Fitting a nanobody to a bacterial cell wall hydrolase

The site on this bacterial cell wall hydrolase posed a problem of mixed chemistry. Hydrophobic side chains lay among acids, lysines and exposed backbone groups, so a binder had to cover oily surfaces without burying polar atoms that had no partner.

The target sequence was: MKVVLILDEFLKIPYNAKRYPRKKRVIDVFKGANCQLFVYEFLRCNGYDIPFDYRSSGLWEDQKFTKRVKSLKPFDILFFNKTSNSYGAHLGIYIGSDKVIHLSRVAGYAAVWGMEEFKKYDRYKYFLGAKRLKQKKV

The starting nanobody was: EVQLQASGGGLVQPGGSLRLSCAASGIISRIILVSWYRQAPGKQREVVATILRNGDTEYQDSVEGRFTISRDMAKNTVYLQMNSLKPEDTAVYFCNALAQFDYIAEYWGQGTQVTVSS

Structure prediction before any mutation:
């Protein structure tokens, strides 16, 4: 069983656009991450196997490891953008009760926002939808 | 595993104040955030304020500056101080907690009525 981390540690991670998903796992995510690396590391630390390094549009189109869902569950990957286009979309993780953990340039550090908070920012105003890992958890 | 008990509702005049309490018991070390929600008649339940484990807070725009969420770690209680109350604040208020185990669990307290009326 993989280690499950308390959110407190992840809320200390600063935004860093230069630290993004790569084929080799990024060591020491706590030195900074972009939104995509943060999401993938959050999932890995919560017991998910993430064998890909997709950018946002690639993840949106993926049918091998993920599926689109309409009803949200904890650990779903949420997509926000300025438009309905998936290219460059901002990613977050749904954690229940209308709450999303994410790491954005706007917040500067990882943060938990309510879903409505995203609508306040032009670059996040469109909620494109959610993707769920096909892996099952107990 | 986690029980939440909300209290402190009542009837107040516009401009008045109330303080709601949400006492937590059970396996409270796993709680990662606590929120206050409200539901007015015929409307959907909405989040009003949230406090995270690290102390960070978030407010709905309509209450920011008037409501303050806080906590007393010794009493395991989260408070919602509601000042400058308006008729549109009339609702049943609920406290809510998210707790992280191998999964994320959600817990609700019973509602407490807040009525703002002349």
């Amino acid at each position: 069983m993989k280690v499950v981390l308390i959110l407190d540690e992840f809320l200390k991670i600063p935004y860093n656009a230069k630290r993004y998903p790569r084929k080799k796992r990024v060591i020491d995510v706590f030195k900074g991450a972009n939104c995509q690396l943060f999401v993938y590391e959050f999932l890995r630390c919560n017991g998910y196997d993430i064998p890909f390094d997709y950018r946002s549009s690639g993840l949106w189109e993926d049918q091998k490891f993920t599926k689109r869902v309409k009803s949200l569950k904890p650990f779903d990957i949420l997509f926000f953008n300025k438009t309905s286009n998936s290219y460059g979309a901002h990613l977050g993780i749904y954690i229940g009760s209308d709450k999303v953990i994410h790491l954005s340039r706007v917040a500067g550090y990882a943060a938990v926002w309510g879903m409505e908070e995203f609508k306040k920012y032009d670059r996040y105003k469109y909620f494109l939808g959610a993707k769920r890992l096909k892996q099952k958890k107990v | 595993e986690v029980q939440l008990q909300a209290s402190g509702g009542g009837l107040v005049q516009p401009g008045g104040s109330l303080r709601l309490s949400c006492a937590a018991s059970g396996i409270i070390s796993r709680i990662i955030l606590v929120s206050w929600y409200r539901q007015a008649p015929g409307k959907q339940r909405e989040v009003v304020a949230t406090i995270l484990r690290n102390g960070d807070t978030e407010y709905q725009d309509s209450v920011e500056g008037r409501f303050t969420i806080s906590r007393d770690m010794a009493k395991n209680t989260v408070y919602l101080q509601m000042n400058s109350l308006k008729p549109e604040d009339t609702a049943v208020y609920f406290c809510n907690a998210l707790a992280q185990f191998d999964y994320i669990a959600e817990y609700w307290g019973q509602g407490t009525q807040v009525t703002v009326s002349s």

Residues are numbered sequentially along each chain, not by an antibody scheme. All structures and binding effects here were computed, and none was measured. Each design was built on, and compared with, the best one so far, called the incumbent.

The first design put threonine in place of Ile28 and asparagine in place of Tyr103, and the predicted call was enhanced binding. Binder position 28, in CDR1, made no steady contact before or after. In CDR3, the tyrosine had made none either, whereas Asn103 grazed the target's Pro74, Phe75 and Lys137. Such light contact explained little, and neither swap could be credited alone. Both were carried forward.

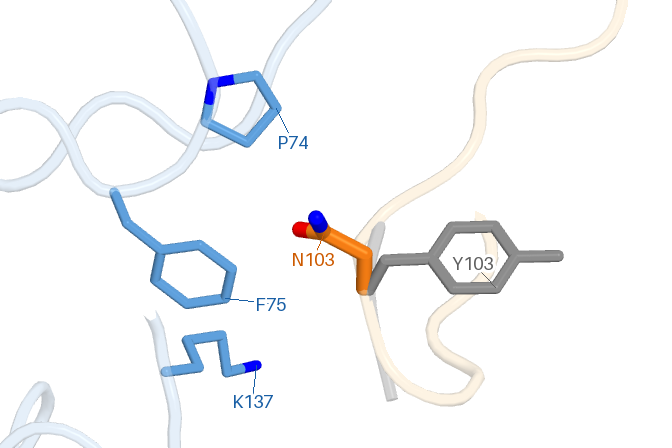
Asparagine in place of Tyr103 near target Pro74, Phe75 and Lys137, with the old side chain gray, the new one orange and target residues blue. Only one of the repeated predictions is pictured each time, with dashes for its possible hydrogen bonds; the description keeps to bonds found in a majority of the models.

Next came glycine in place of Leu33 with phenylalanine in place of Leu52, which worsened predicted binding greatly. The binder's Leu33 had rested against the target's Lys99, and Leu52, in CDR2, against its Val112. The variant found no reliable docking position. Stripping away one side chain or crowding in a ring could each have been responsible, and both swaps were dropped.

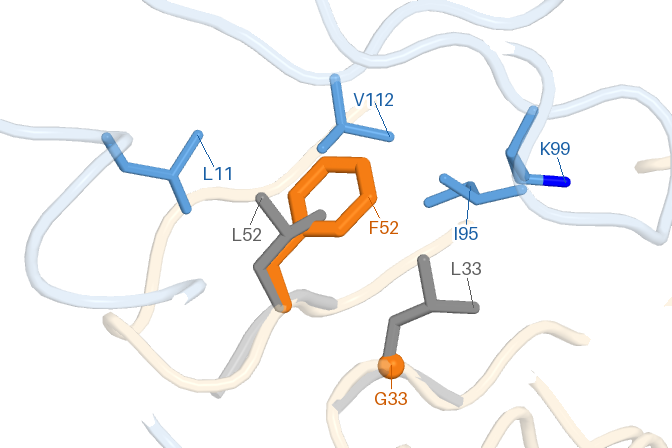
Glycine in place of Leu33 and phenylalanine in place of Leu52, overlaid on the incumbent's pose, with target Leu11, Ile95, Lys99 and Val112.

The variant with methionine in place of Leu98 was predicted to bind far worse. This CDR3 leucine had lain across the target's Ile95, Gly96, Ser97 and Lys99, and without it the complex could not be modelled with confidence. Methionine is also hydrophobic but is unbranched and more flexible, so leucine's shape probably mattered.

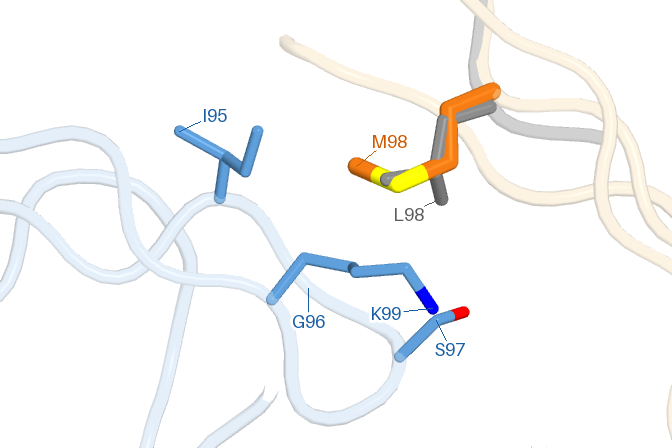
Methionine in place of Leu98, with target Ile95, Gly96, Ser97 and Lys99.

Relative to the incumbent, valine in place of Ile104 made the computed interaction much weaker. The isoleucine, also in CDR3, had covered a hydrophobic patch formed by the target's Pro74, Phe75 and Ile95. Valine is only a carbon smaller, yet no dependable pose emerged, perhaps because it could not fill the patch.

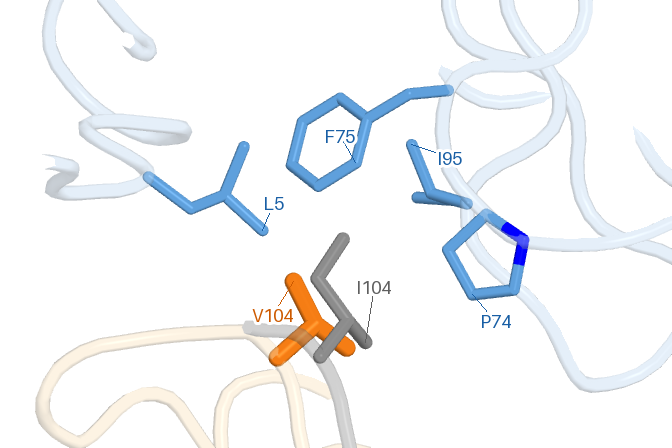
Valine in place of Ile104, with target Leu5, Pro74, Phe75 and Ile95.

With isoleucine in place of Thr50, binding was expected to fall sharply. The CDR2 threonine had sat against the target's Lys99, and the variant's placement was uncertain. Trading a hydroxyl for a larger hydrocarbon group may have crowded the lysine or left its charged tip in poorer surroundings.

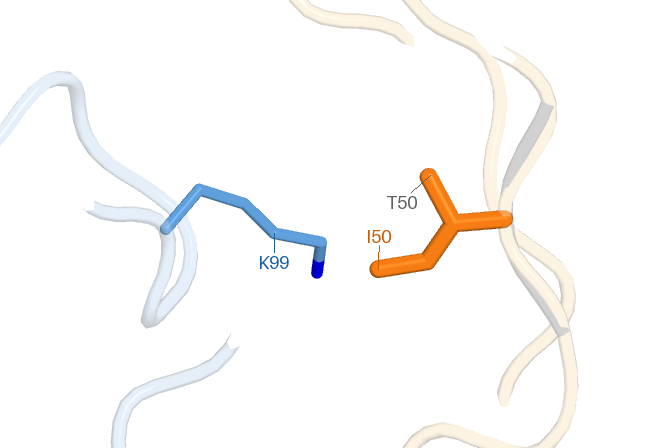
Isoleucine in place of Thr50, overlaid on the incumbent's pose, with target Lys99.

For lysine in place of Arg30 together with isoleucine in place of Leu33, the prediction was reduced binding. The binder's Arg30 had no steady partner at this stage, while Leu33 touched the target's Lys99. Both CDR1 swaps kept the chemical class, but the model no longer settled on a convincing complex. Isoleucine branches closer to the backbone than leucine and may have fitted less well, though the lysine could also have been responsible.

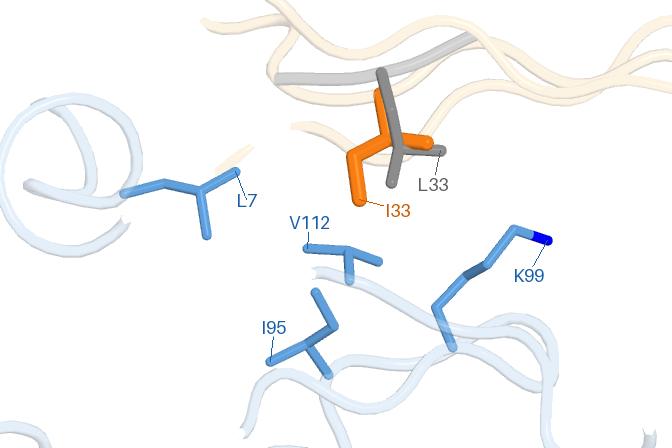
Isoleucine in place of Leu33, with target Leu7, Ile95, Lys99 and Val112.

A single swap, tyrosine in place of Leu33, worsened modelled binding severely. Again no trustworthy pose replaced the one in which leucine met the target's Lys99. Aromatic rings often lie well along a lysine, but this space may have been too tight for one. Read with the earlier paired swaps, the result suggested a need for leucine's size and shape, and the incumbent stayed.

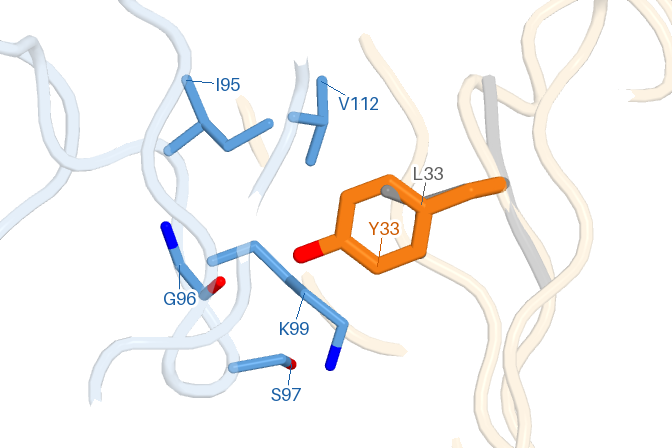
Tyrosine in place of Leu33, overlaid on the incumbent's pose, with target Ile95, Gly96, Ser97, Lys99 and Val112.

The variant with histidine in place of Asp102 was predicted to bind better. This CDR3 position hydrogen-bonded to the target's Lys137 through its own backbone, so the bond survived the change of side chain. Histidine added packing against the target's Val138, plausibly because a ring suits a hydrophobic neighbour better than a carboxylate does. This design became the incumbent.

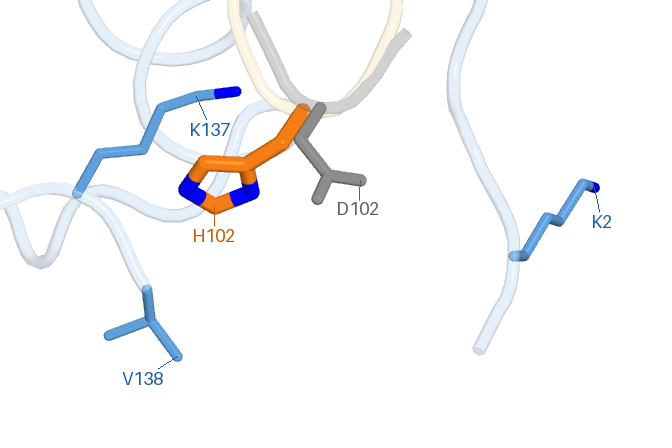
Histidine in place of Asp102, with target Lys2, Lys137 and Val138.

Against that incumbent, glycine in place of Arg53 made the predicted interaction far weaker. The CDR2 arginine had leaned on the target's Leu7 and formed a salt bridge with its Asp8. Glycine kept only a faint touch on Asp8. The loss of both hydrocarbon stem and charged tip was the likely cost, and arginine stayed.

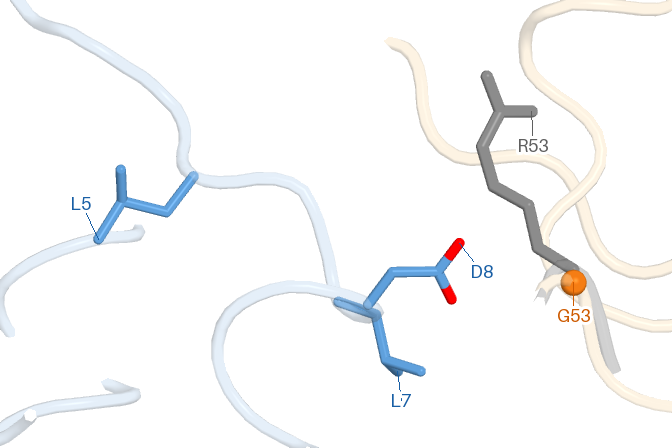
Glycine in place of Arg53, with target Leu5, Leu7 and Asp8.

With asparagine in place of Asp56, computed binding was greatly enhanced. Neither residue at this CDR2 position made steady contact with the target. Elsewhere, however, the binder's Ser29 now packed against the target's Val3, and Arg53 hydrogen-bonded to the Val3 backbone. Removing a negative charge may have freed the nearby arginine or shifted the loop, but the contacts did not reveal the mechanism. The swap was kept.

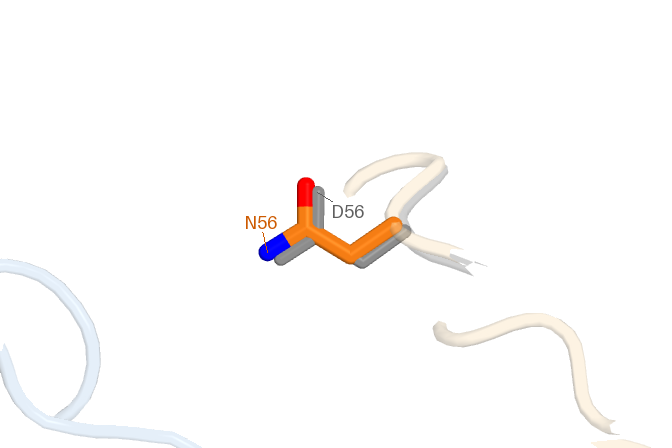
Asparagine in place of Asp56, with no target residue close enough to be drawn.

For isoleucine in place of Leu52, the predicted call was stronger binding. Both isomers packed against the target's Val112, so the visible differences lay elsewhere. The binder's Arg53 gained contact with the target's Leu7, and Asn54 with its Leu11, while the binder's Arg30 eased away from the target's Val3 and Leu5. The different branching may have seated CDR2 better against the target's helix. This became the new incumbent.

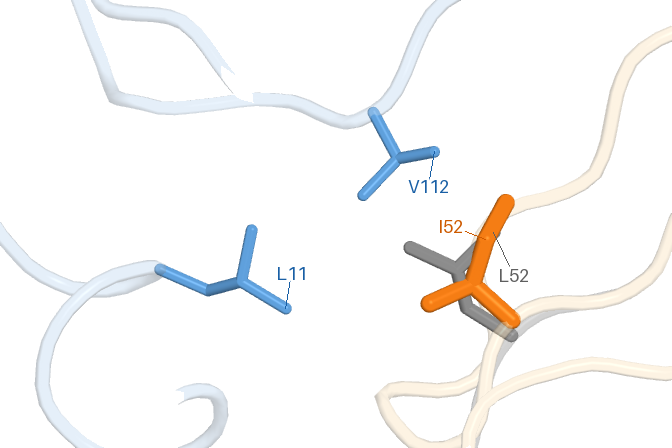
Isoleucine in place of Leu52, with target Leu11 and Val112.

Then came glutamine in place of Asn96, which worsened expected binding. The longer CDR3 amide still hydrogen-bonded to the target's Ser97, but the interface rearranged. The binder's Thr50 and Glu58 gained polar contacts with the target's Lys99, and its Arg30 met the target's Val4. Meanwhile the binder's framework Tyr37 lost its bond to the Ser97 backbone, and Ser29 and Arg53 let go of the target's Val3. The added length apparently preserved the local bond at the expense of the wider fit.

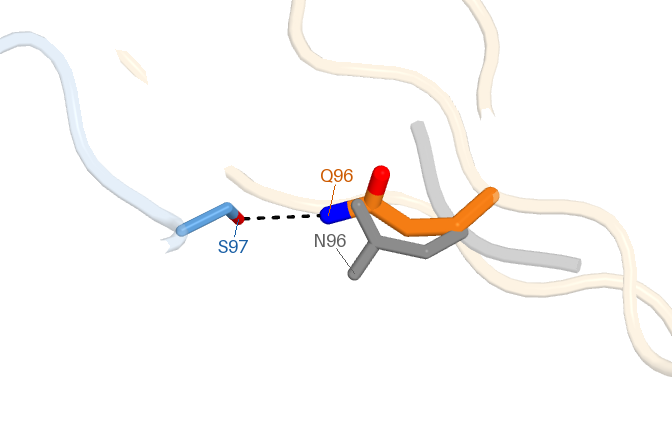
Glutamine in place of Asn96, with target Ser97.

The variant with valine in place of Arg30 was modelled as binding far worse. The arginine had only brushed the target's Val3 and Leu5, and valine brushed its Leu7 instead, which hardly explained so large a drop. The binder's Glu58 gained a salt bridge to the target's Lys99, but Ser29, Tyr37 and Thr50 lost their respective contacts with the target's Val3, Ser97 backbone and Lys99. Arg30 may have helped position CDR1, and it was retained.

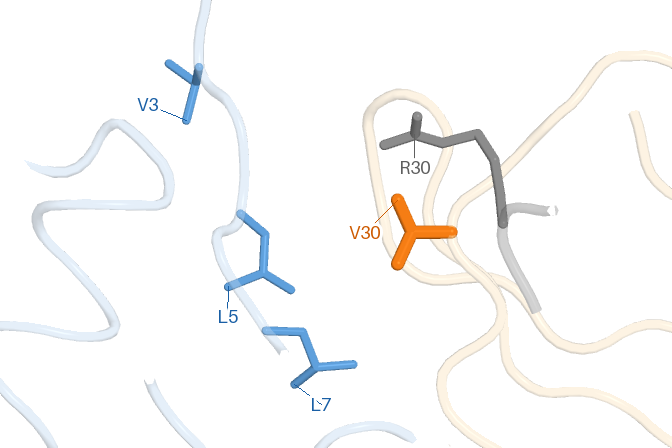
Valine in place of Arg30, with target Val3, Leu5 and Leu7.

Relative to the incumbent, methionine in place of Glu58 made the predicted interaction neither stronger nor weaker. The CDR2 glutamate had packed on the target's Trp113 and hydrogen-bonded to its Gly114 backbone, but sat near the like charge of its Glu117. Methionine gave up the bond, escaped the repulsion and touched the target's Lys99, Val112 and Trp113. Gains and losses seemed to cancel, and glutamate stayed.

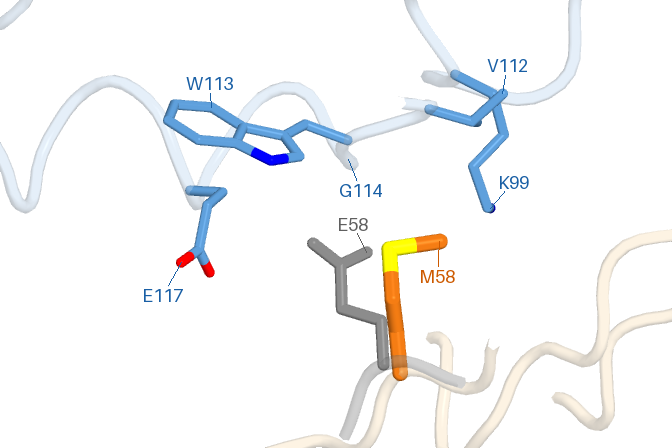
Methionine in place of Glu58, with target Lys99, Val112, Trp113, Gly114 and Glu117.

With glutamine in place of Arg53, predicted binding was heavily reduced. Glutamine still packed against the target's Leu7 and Asp8 and bonded to the Asp8 backbone. It lacked arginine's salt bridge and its reach to the target's Val3 and Leu5, and the binder's Asn96 also lost its bond to the target's Ser97. A neutral, shorter side chain seemed a poor substitute.

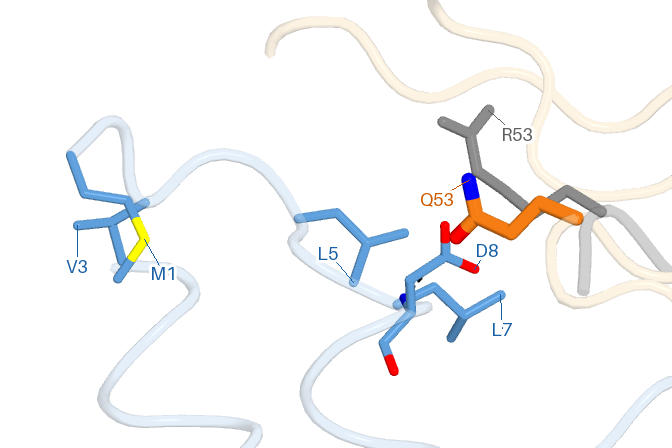
Glutamine in place of Arg53, with target Met1, Val3, Leu5, Leu7 and Asp8.

For glycine in place of Ser29, the computed verdict was little change in binding. Packing between this CDR1 position and the target's Val3 faded to a light touch, and the binder's Asn96 again lost its bond to the target's Ser97. Neither contact appeared decisive here, which cautioned against blaming other declines on those losses alone. The incumbent stood.

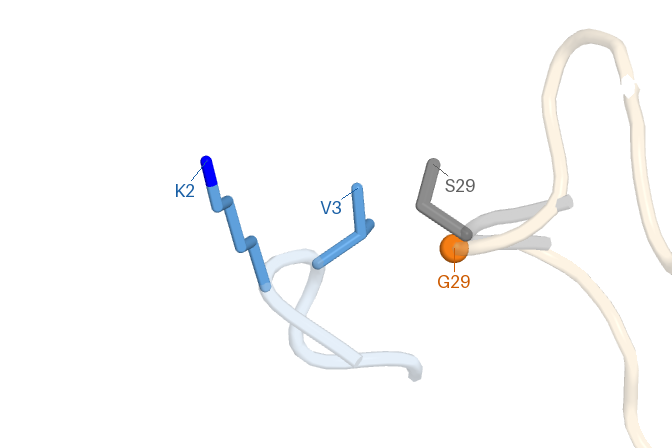
Glycine in place of Ser29, with target Lys2 and Val3.

Another design combined asparagine in place of Arg53 with threonine in place of His102, which worsened modelled binding. Asn53 touched and hydrogen-bonded to the target's Asp8, but had no salt bridge and missed its Val3, Leu5 and Leu7. Thr102 kept the backbone bond to the target's Lys137 while losing packing on Lys137 and Val138. The bond from binder Asn96 to target Ser97 went too. The decline fitted the other replacements of Arg53, though it could not be divided between the swaps, and neither was kept.

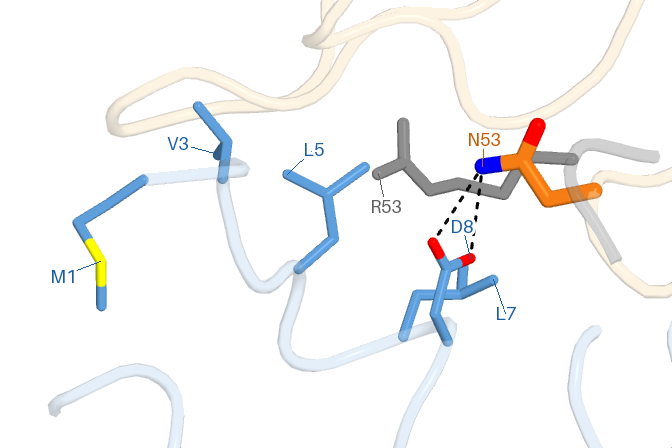
Asparagine in place of Arg53, with target Met1, Val3, Leu5, Leu7 and Asp8.

The variant with phenylalanine in place of Ile104 was expected to bind worse. The ring retained the target's Pro74, Phe75 and Ile95 and reached its Phe42, and the binder's Glu106 gained packing on the target's Ser97. However, the binder's Arg53 slipped off the target's Leu7, and Leu98 off Ser97. The extra bulk may have displaced the binder. Since valine had also lost ground, the patch seemed to suit an intermediate size.

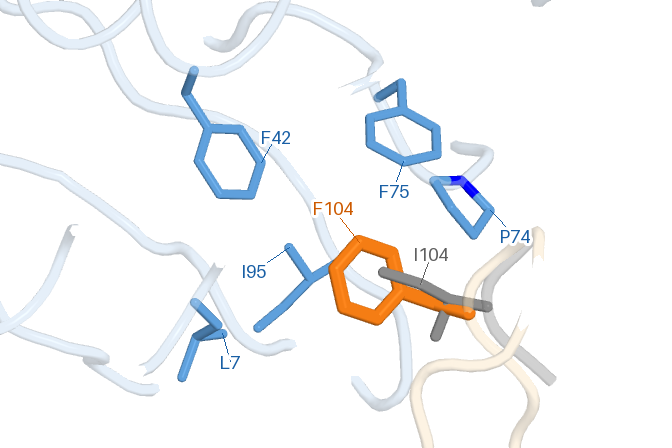
Phenylalanine in place of Ile104, with target Leu7, Phe42, Pro74, Phe75 and Ile95.

The best design overall therefore carried Thr28, Ile52, Asn56, His102 and Asn103. It had a confidently modelled interface and was predicted to bind far better than the starting nanobody.

Its sequence was: EVQLQASGGGLVQPGGSLRLSCAASGITSRIILVSWYRQAPGKQREVVATIIRNGNTEYQDSVEGRFTISRDMAKNTVYLQMNSLKPEDTAVYFCNALAQFHNIAEYWGQGTQVTVSS

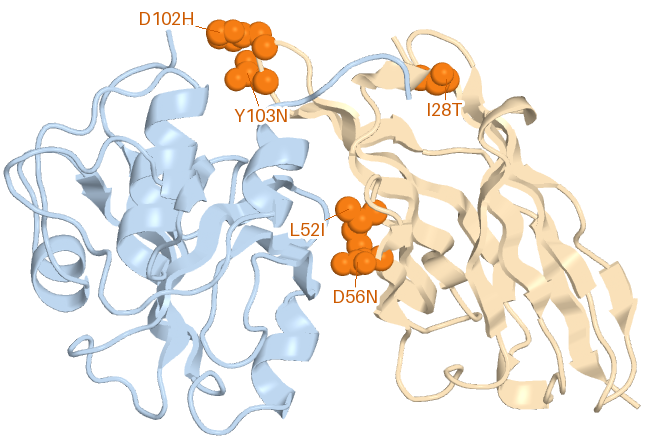
The final complex, with the target pale blue, the binder pale orange and the side chains that differ from the start as orange spheres.

The predictions favored closely fitted aliphatic side chains at the heart of the binder: isoleucine at 104 for the target's Pro74, Phe75 and Ile95, leucine at 98 along its Ile95 to Lys99 stretch, and isoleucine at 52 against its Val112. Beside the target's Lys99, they preferred the binder's Leu33 and small, polar Thr50. At binder position 53 they favored arginine, which paired with the target's Asp8 and reached its Val3, Leu5 and Leu7.

Around that core, the models preferred the binder's short Asn96 near the target's Ser97, histidine at 102 beside the target's Val138, neutral asparagine at 56, and arginine at 30 despite its scant contact. Binder positions 29 and 58 tolerated the swaps tried. The binder's Tyr37 and Glu106 bonded to the target's Ser97, Gln100 to its Asn46 and Asp61 to its Lys120, and Ile32 packed on its Leu7, but these were never varied. The predictions argued against resizing the fitted side chains, removing the arginine at 53, or accepting a new contact that disturbed the rest of the interface.